# Binder replacements against holo-[acyl-carrier-protein] synthase

The starting design is a 69-residue minibinder that rests two helices against holo-[acyl-carrier-protein] synthase from Actinomycetes. Every structure and binding effect described here is predicted by computation, with no experimental measurements.

Target sequence: MDGRVGIDLVPFGRVRQLTAGGDGAALRRMLSEAEIALCRPESGWDIAGVAGRLAAKEAVFKTLRVPGQVLPWLGIEILKDGGGWPVVRLTGRAAQLARDAGIEQVDVSITHDEPFAVAVAFGVGTPVRHAARPPRA

Starting binder: PTREEIDLIIFLILEFAGRNGGRISKDALYEIAGIDLPRREAEAIVSEFLRRNPGPINVEALKEYLRQQ

Backbone model:
Amino acid sequence: MDGRVGIDLVPFGRVRQLTAGGDGAALRRMLSEAEIALCRPESGWDIAGVAGRLAAKEAVFKTLRVPGQVLPWLGIEILKDGGGWPVVRLTGRAAQLARDAGIEQVDVSITHDEPFAVAVAFGVGTPVRHAARPPRA
Amino acid sequence: PTREEIDLIIFLILEFAGRNGGRISKDALYEIAGIDLPRREAEAIVSEFLRRNPGPINVEALKEYLRQQ
């Protein structure tokens, strides 16, 4: 049984651009309310926390190997368990794509140091052969 | 559209293209623009770009166009 790996890097500068408007309306399109609670402890944004989550969502999506599809940002949540470790929750279209790919479990690891965050995702399960379709984009 | 909205759309286009060999389809572009903009505004901006730039979407030209909005 093979695993699938995804990796992504998100520069802090890109996140700062998305938060420059003040109220963070753009980030609410990509982060669930639970994730925002983890990234916005008071009036500011945890830039490293946001960058890490965006990189993790991309890394998870890459394990699904569905080229040509737009990432369902809100359906791939990066939360924390009781010990403070990242936990991946898949819902809606993201959960359907994982099932079609034969991915039963996805885990992530996140690290950051100025000027960027990096995330690695590892998906495990039994790949489904008939789910492969030609890329459209 | 606000500067923040345009910056998000550019971010999403670049992330999409990075996963797809530097390419983006018309359908994906409409979908991405619609994440952050009202449908009518997203359709107007995207359709005008496509009218001015027929053929396969050049991501660099698209970025430049969006930055001028």
């Amino acid at each position: 049984m093979d695993g699938r790996v995804g990796i992504d890097l998100v520069p802090f500068g890109r996140v700062r651009q998305l938060t420059a408007g003040g109220d963070g309306a753009a980030l609410r399109r990509m982060l669930s309310e639970a994730e925002i609670a983890l990234c916005r402890p008071e009036s500011g944004w945890d830039i490293a926390g946001v960058a890490g989550r965006l990189a993790a969502k991309e890394a998870v999506f890459k394990t699904l190997r569905v080229p040509g599809q737009v990432l369902p940002w809100l359906g791939i949540e990066i939360l924390k368990d009781g010990g403070g470790w990242p936990v991946v929750r898949l819902t809606g279209r993201a959960a359907q794509l994982a099932r079609d790919a034969g991915i039963e479990q996805v885990d992530v690891s996140i690290t950051h140091d100025e000027p960027f965050a990096v995330a690695v995702a590892f998906g495990v399960g039994t790949p489904v052969r008939h789910a492969a379709r030609p890329p459209r984009a | 559209p606000t500067r923040e909205e345009i910056d998000l759309i550019i971010f999403l286009i670049l992330e999409f293209a990075g996963r797809n060999g530097g390419r983006i389809s018309k359908d994906a572009l409409y979908e991405i623009a619609g994440i952050d903009l009202p449908r009518r505004e997203a359709e107007a901006i995207v359709s005008e770009f496509l009218r001015r730039n027929p053929g396969p979407i050049n991501v660099e030209a698209l970025k430049e166009y969006l930055r001028q909005q």

On the binder's first helix, L8, F11 and L12 cover a largely hydrophobic target patch that includes L18, M30, L54 and W73. Farther along, binder F16 lies against the target's G68–V70 loop, and binder R19 forms a salt bridge with target E58. The second helix touches target V70 through E31 and I32, and target R29 through I35 and D36.

Each mutant is compared with its parent, the best design so far. Replacements always refer to the binder.

## Mutant 1

Problem: What does I35E do on the second helix?

Solution: I35E ranks worse and is dropped. Isoleucine packs against target R29 while its backbone accepts a hydrogen bond there. Glutamate keeps the bond but loses the packing, and forms no salt bridge despite its opposite charge. The lost packing may outweigh a new hydrogen bond from binder R19 to the backbone of target Q69.

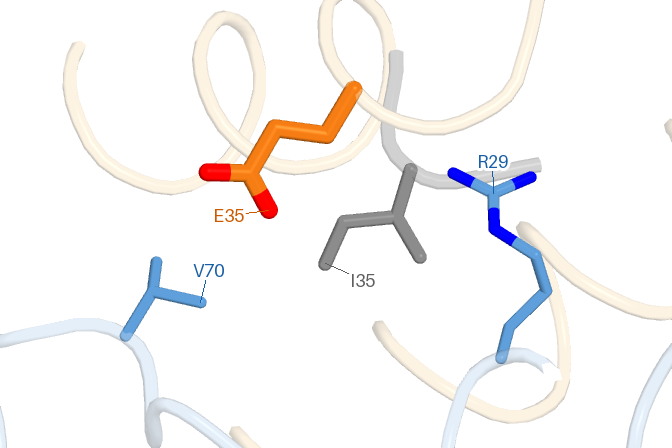
I35E near target R29 and V70, with the old side chain gray, the new one orange and target residues blue. The close-ups each come from a single predicted structure, whose polar contacts are dashed; the text counts only contacts that most of the models share.

## Mutant 2

Problem: How does R19W, on the first helix, fare?

Solution: R19W brings a large predicted loss, so the parent stays. Arginine pairs with target E58 and lies against target F61, K62 and L71. The mutant cannot be placed reliably on the target. A rigid, neutral tryptophan probably cannot reproduce arginine's long reach and positive tip.

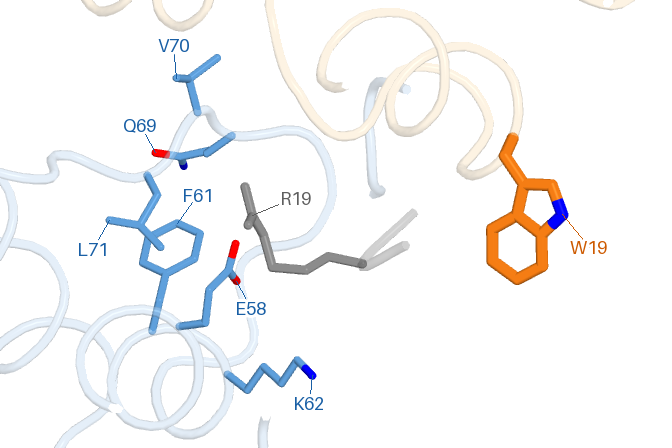
R19W laid onto the parent's pose, with target E58, F61, K62 and L71.

## Mutant 3

Problem: What follows from E4P, near the start of the first helix?

Solution: E4P ranks about the same and is not kept. Glutamate hydrogen-bonds to the backbone of target A25 and A26, but sits near the like charge of target D23. Proline only grazes target G21 and A26. Losing the bonds and relieving the repulsion may roughly cancel.

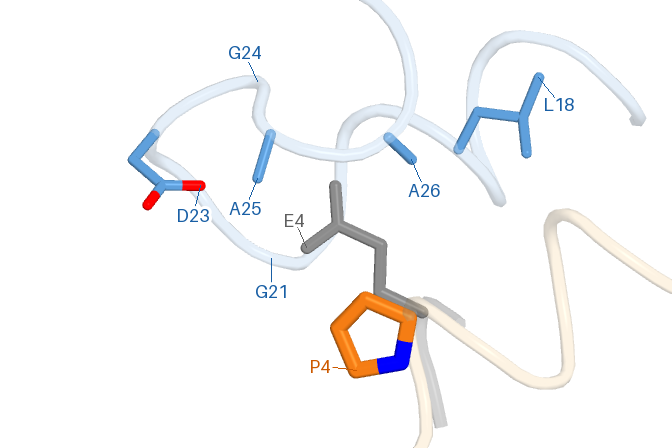
E4P beside target G21, D23, A25 and A26.

## Mutant 4

Problem: How does A28F, on the second helix, compare with the parent?

Solution: A28F ranks far worse and is discarded. Alanine makes only marginal contact with target V70, and with phenylalanine the binder has no dependable placement. The ring may crowd the interface or the binder's own fold, though the contacts do not settle this.

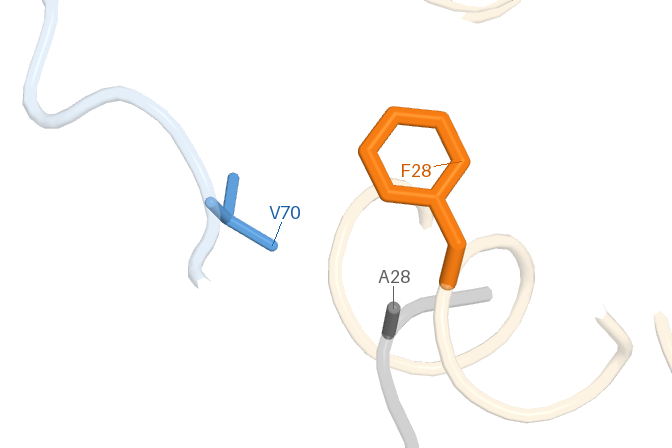
A28F beside target V70.

## Mutant 5

Problem: What is the effect of F11A, midway along the first helix?

Solution: The predicted loss from F11A is large, and phenylalanine stays. Its ring sits among target R14, L18, M30, L54 and W73, whereas the mutant yields no convincing complex. A methyl group is probably too small to fill this largely nonpolar site.

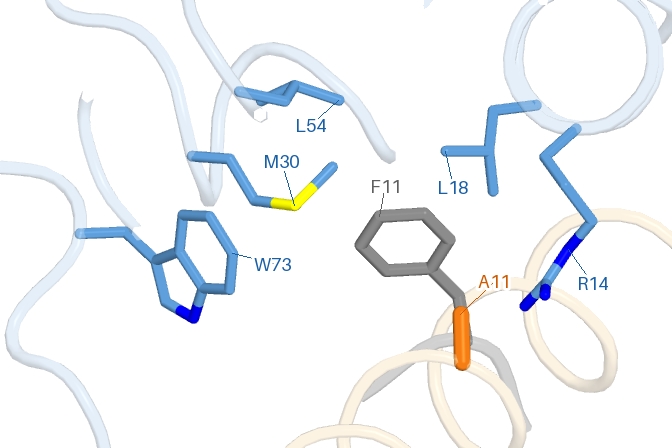
F11A laid onto the parent's pose, among target R14, L18, M30, L54 and W73.

## Mutant 6

Problem: Where does L14W, on the first helix, rank?

Solution: L14W ranks far worse, leaving the parent in place. Leucine just brushes target R14, and the mutant's position on the target is uncertain. With so little contact to lose, the trouble more likely comes from tryptophan's bulk.

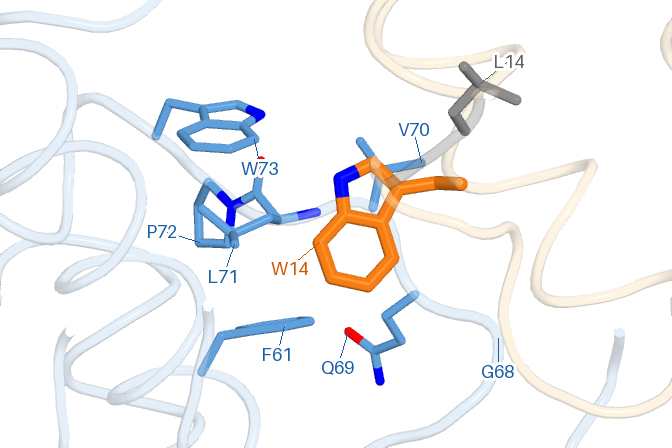
L14W laid onto the parent's pose, with target F61, V70, L71 and W73.

## Mutant 7

Problem: What happens with L8Y+R19P, both on the first helix?

Solution: L8Y+R19P gives a large predicted loss, and neither replacement is kept. In the parent, leucine contacts target L18, A26, R29 and M30, and arginine pairs with target E58. No reliable arrangement emerges for the mutant. Proline removes the charge and may distort the helix, while tyrosine may crowd the leucine site, but their effects cannot be separated.

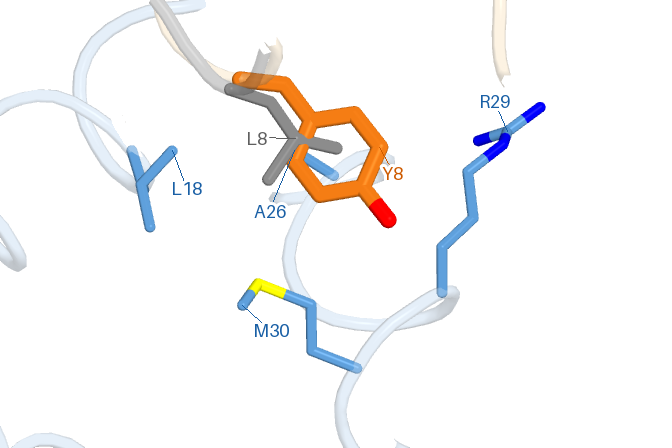
L8Y among target L18, A26, R29 and M30.

## Mutant 8

Problem: How does F11W+E31D, with a replacement on each helix, fare?

Solution: F11W+E31D ranks far worse and is set aside. Tryptophan reaches target V10 but gives up target M30 and W73, and the shorter aspartate scarcely reaches target V70, where glutamate packs. Packing also disappears between binder L8 and target R29, and between binder E15 and target E58. Although binder E4 no longer sits near the like charge of target D23, the overall fit seems poorer. Either replacement could be responsible.

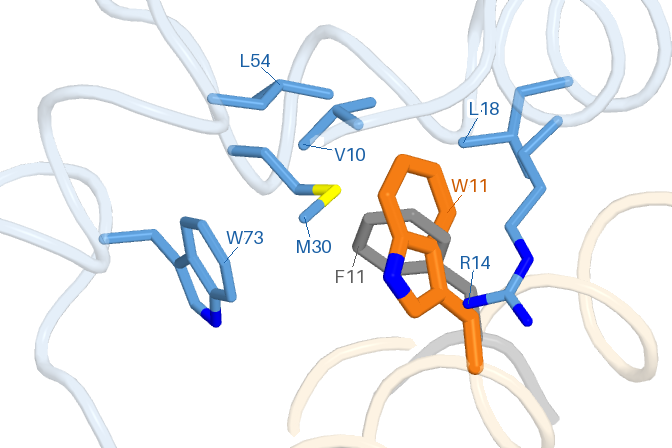
F11W with target V10, R14, L18, M30, L54 and W73.

## Mutant 9

Problem: What does F16H do on the first helix?

Solution: F16H ranks better and becomes the parent. Phenylalanine lies against target G68, Q69 and V70, and histidine retains the G68 and V70 contacts. No new interaction explains the predicted gain. A more polar ring may simply suit the exposed backbone of this loop.

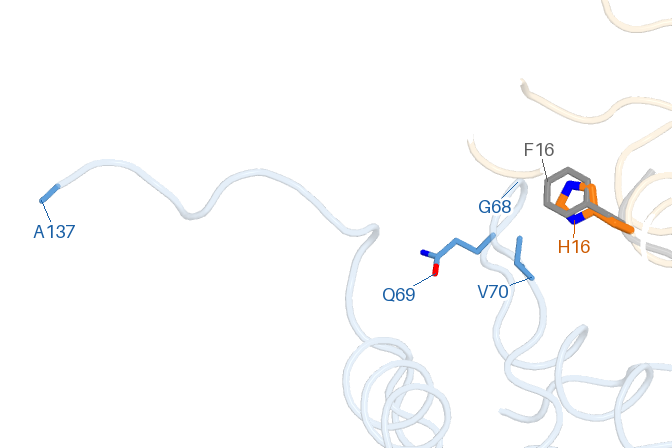
F16H beside target G68, Q69 and V70.

## Mutant 10

Problem: What follows from E4Q+I32Y, on the first and second helices?

Solution: A large predicted loss follows from E4Q+I32Y, so the parent stays. Binder E4 has no stable target contact in this parent, and glutamine only skims target A20, G21 and A25. Tyrosine touches target V70 as isoleucine does, but binder H16 loses its packing there. The larger tyrosine may displace histidine, although neither replacement is tested alone.

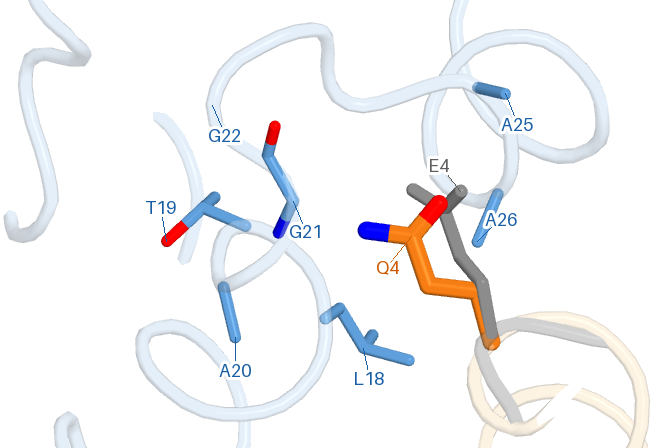
E4Q near target A20, G21 and A25.

## Mutant 11

Problem: Where does L12M+E15G, both on the first helix, rank?

Solution: L12M+E15G brings a predicted gain, and both replacements carry forward. Methionine packs against target W73, as leucine does. Glutamate forms a salt bridge with target R14 in the parent, but lies close to the acidic target residues D8 and E58. Glycine has no charge and hardly touches E58.

Elsewhere, binder F11 trades target L18 for V10, binder R19 stops packing against target E58 while keeping the salt bridge, and binder I35 stops packing against target R29. Relief of repulsion is a plausible cause of the gain, but methionine may also contribute.

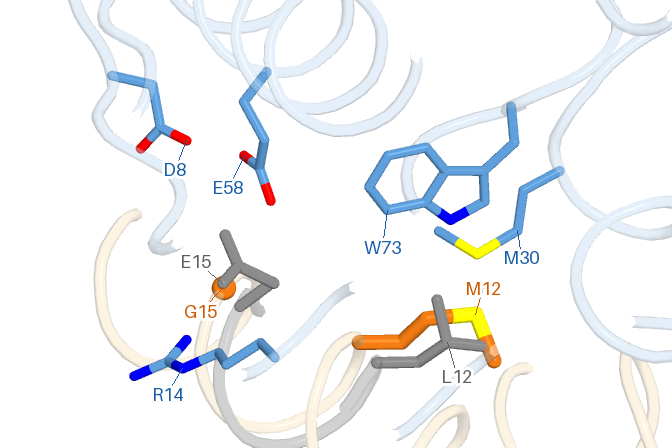
L12M+E15G with target D8, R14, M30, E58 and W73.

## Mutant 12

Problem: What is the effect of E4V+H16Y on the first helix?

Solution: E4V+H16Y leaves the ranking essentially unchanged and is not adopted. Valine keeps the contact that glutamate now makes with target L18 and adds target A20. Tyrosine keeps histidine's contacts, adds target Q69 and hydrogen-bonds to the backbone of target G68. These extra contacts bring no net predicted gain, though opposing effects could be hidden within the pair.

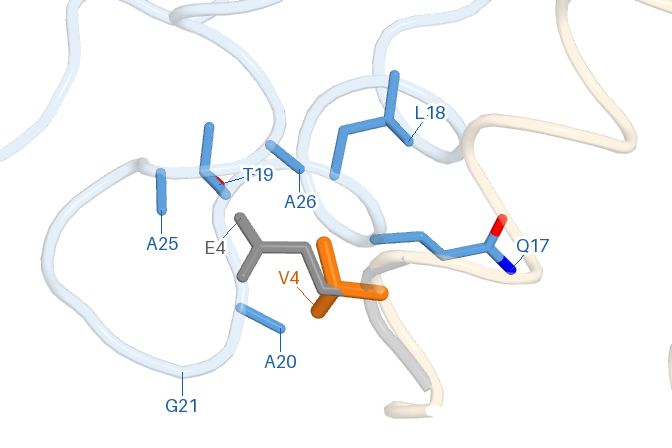
E4V near target L18, A20 and G21.

## Mutant 13

Problem: How does F11M+R19N, both on the first helix, compare with the parent?

Solution: F11M+R19N ranks worse and is dropped. Methionine holds target R14, M30 and L54 but lacks the ring's contacts with target V10 and W73. Asparagine touches only target K62, losing the salt bridge to target E58 and the packing against target F61 and L71. Binder M12 picks up target M30, apparently too little to compensate. Either thinned site, or both, may explain the result.

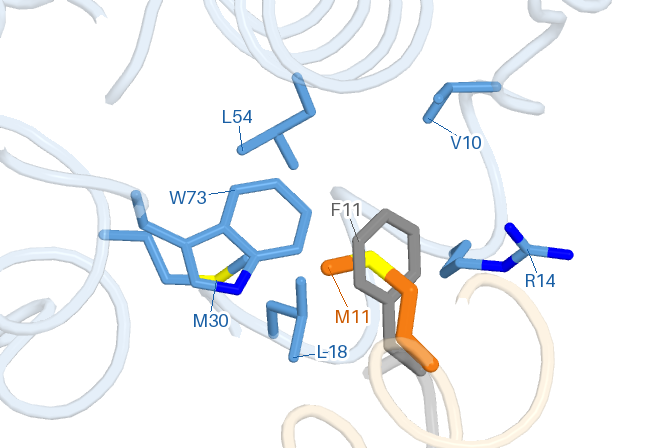
F11M among target V10, R14, M30, L54 and W73.

## Mutant 14

Problem: What happens with L14D on the first helix?

Solution: L14D gives a predicted gain and joins the parent. Where leucine makes only glancing contact with target R14, aspartate forms a salt bridge. Taken with L14W, this suggests that the position rewards a compact, complementary charge over hydrophobic bulk.

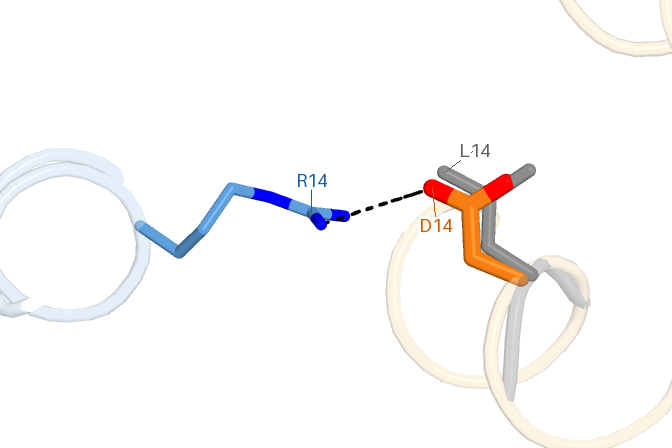
L14D beside target R14.

## Mutant 15

Problem: How does D36V, on the second helix, fare?

Solution: D36V ranks about level with the parent, which stays. Aspartate here rests against target R29 without the salt bridge seen in the starting design, and valine makes little contact with it. That packing seems to contribute little in this parent.

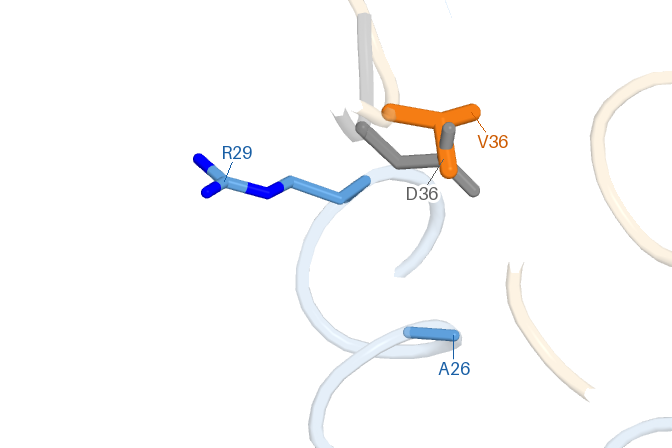
D36V near target A26 and R29.

## Mutant 16

Problem: What does L8F do on the first helix?

Solution: L8F is a predicted loss, so leucine stays. Phenylalanine keeps leucine's contacts with target L18, A26 and M30 and adds target L27. Binder F11 regains target L18, while binder E4 gains target G24 and A26 but loses its hydrogen bond to the backbone of target G21. The larger ring may shift this end of the helix at a cost that the added packing does not repay.

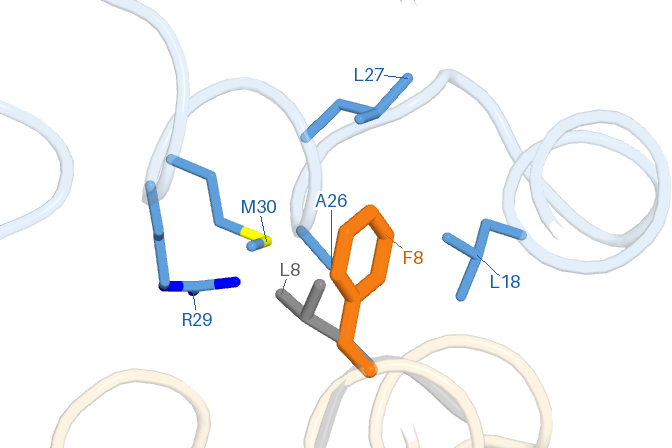
L8F among target L18, A26, L27 and M30.

## The best design

The best design is F16H+L12M+E15G+L14D. It ranks far better than the start, and its interface is predicted with confidence.

Final binder: PTREEIDLIIFMIDGHAGRNGGRISKDALYEIAGIDLPRREAEAIVSEFLRRNPGPINVEALKEYLRQQ

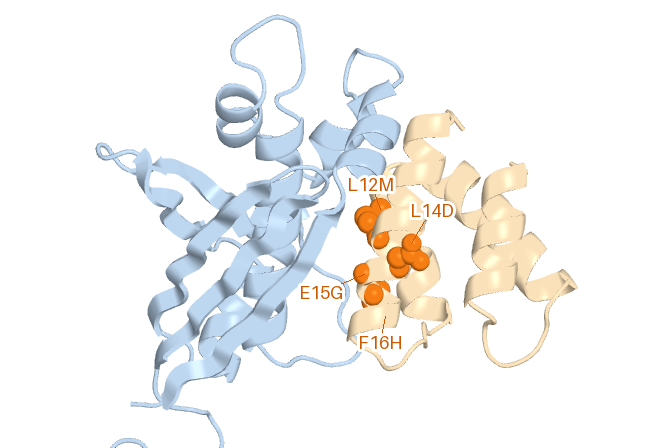
The whole final complex, with the target pale blue, the binder pale orange and the side chains that differ from the start as orange spheres.

## What this target wants from a binder

The predictions favor a first helix with closely fitted hydrophobic side chains: leucine at binder position 8 against target L18, A26 and M30, phenylalanine at 11 among target V10, R14, M30, L54 and W73, and methionine or leucine at 12 against target W73. Phenylalanine at 8 ranks worse, as does every mutant that replaces binder F11, though only alanine is tested there alone.

Around this patch, they favor matched charges, with binder R19 facing target E58 and binder D14 facing target R14. Glycine at binder position 15, favored together with M12, avoids placing an acid near target D8 and E58.

Along the target's G68–V70 loop, they favor a polar ring such as histidine at binder position 16. In the best design, binder N20 also hydrogen-bonds to the backbone of target G68, binder E31 and I32 rest against target V70, and binder E31 pairs with target R93.

Binder positions 4 and 36 appear tolerant of change. The predictions argue against bulky aromatics at binder positions 14 and 28, and possibly 32, against glutamate at 35, and against giving up the arginine at 19.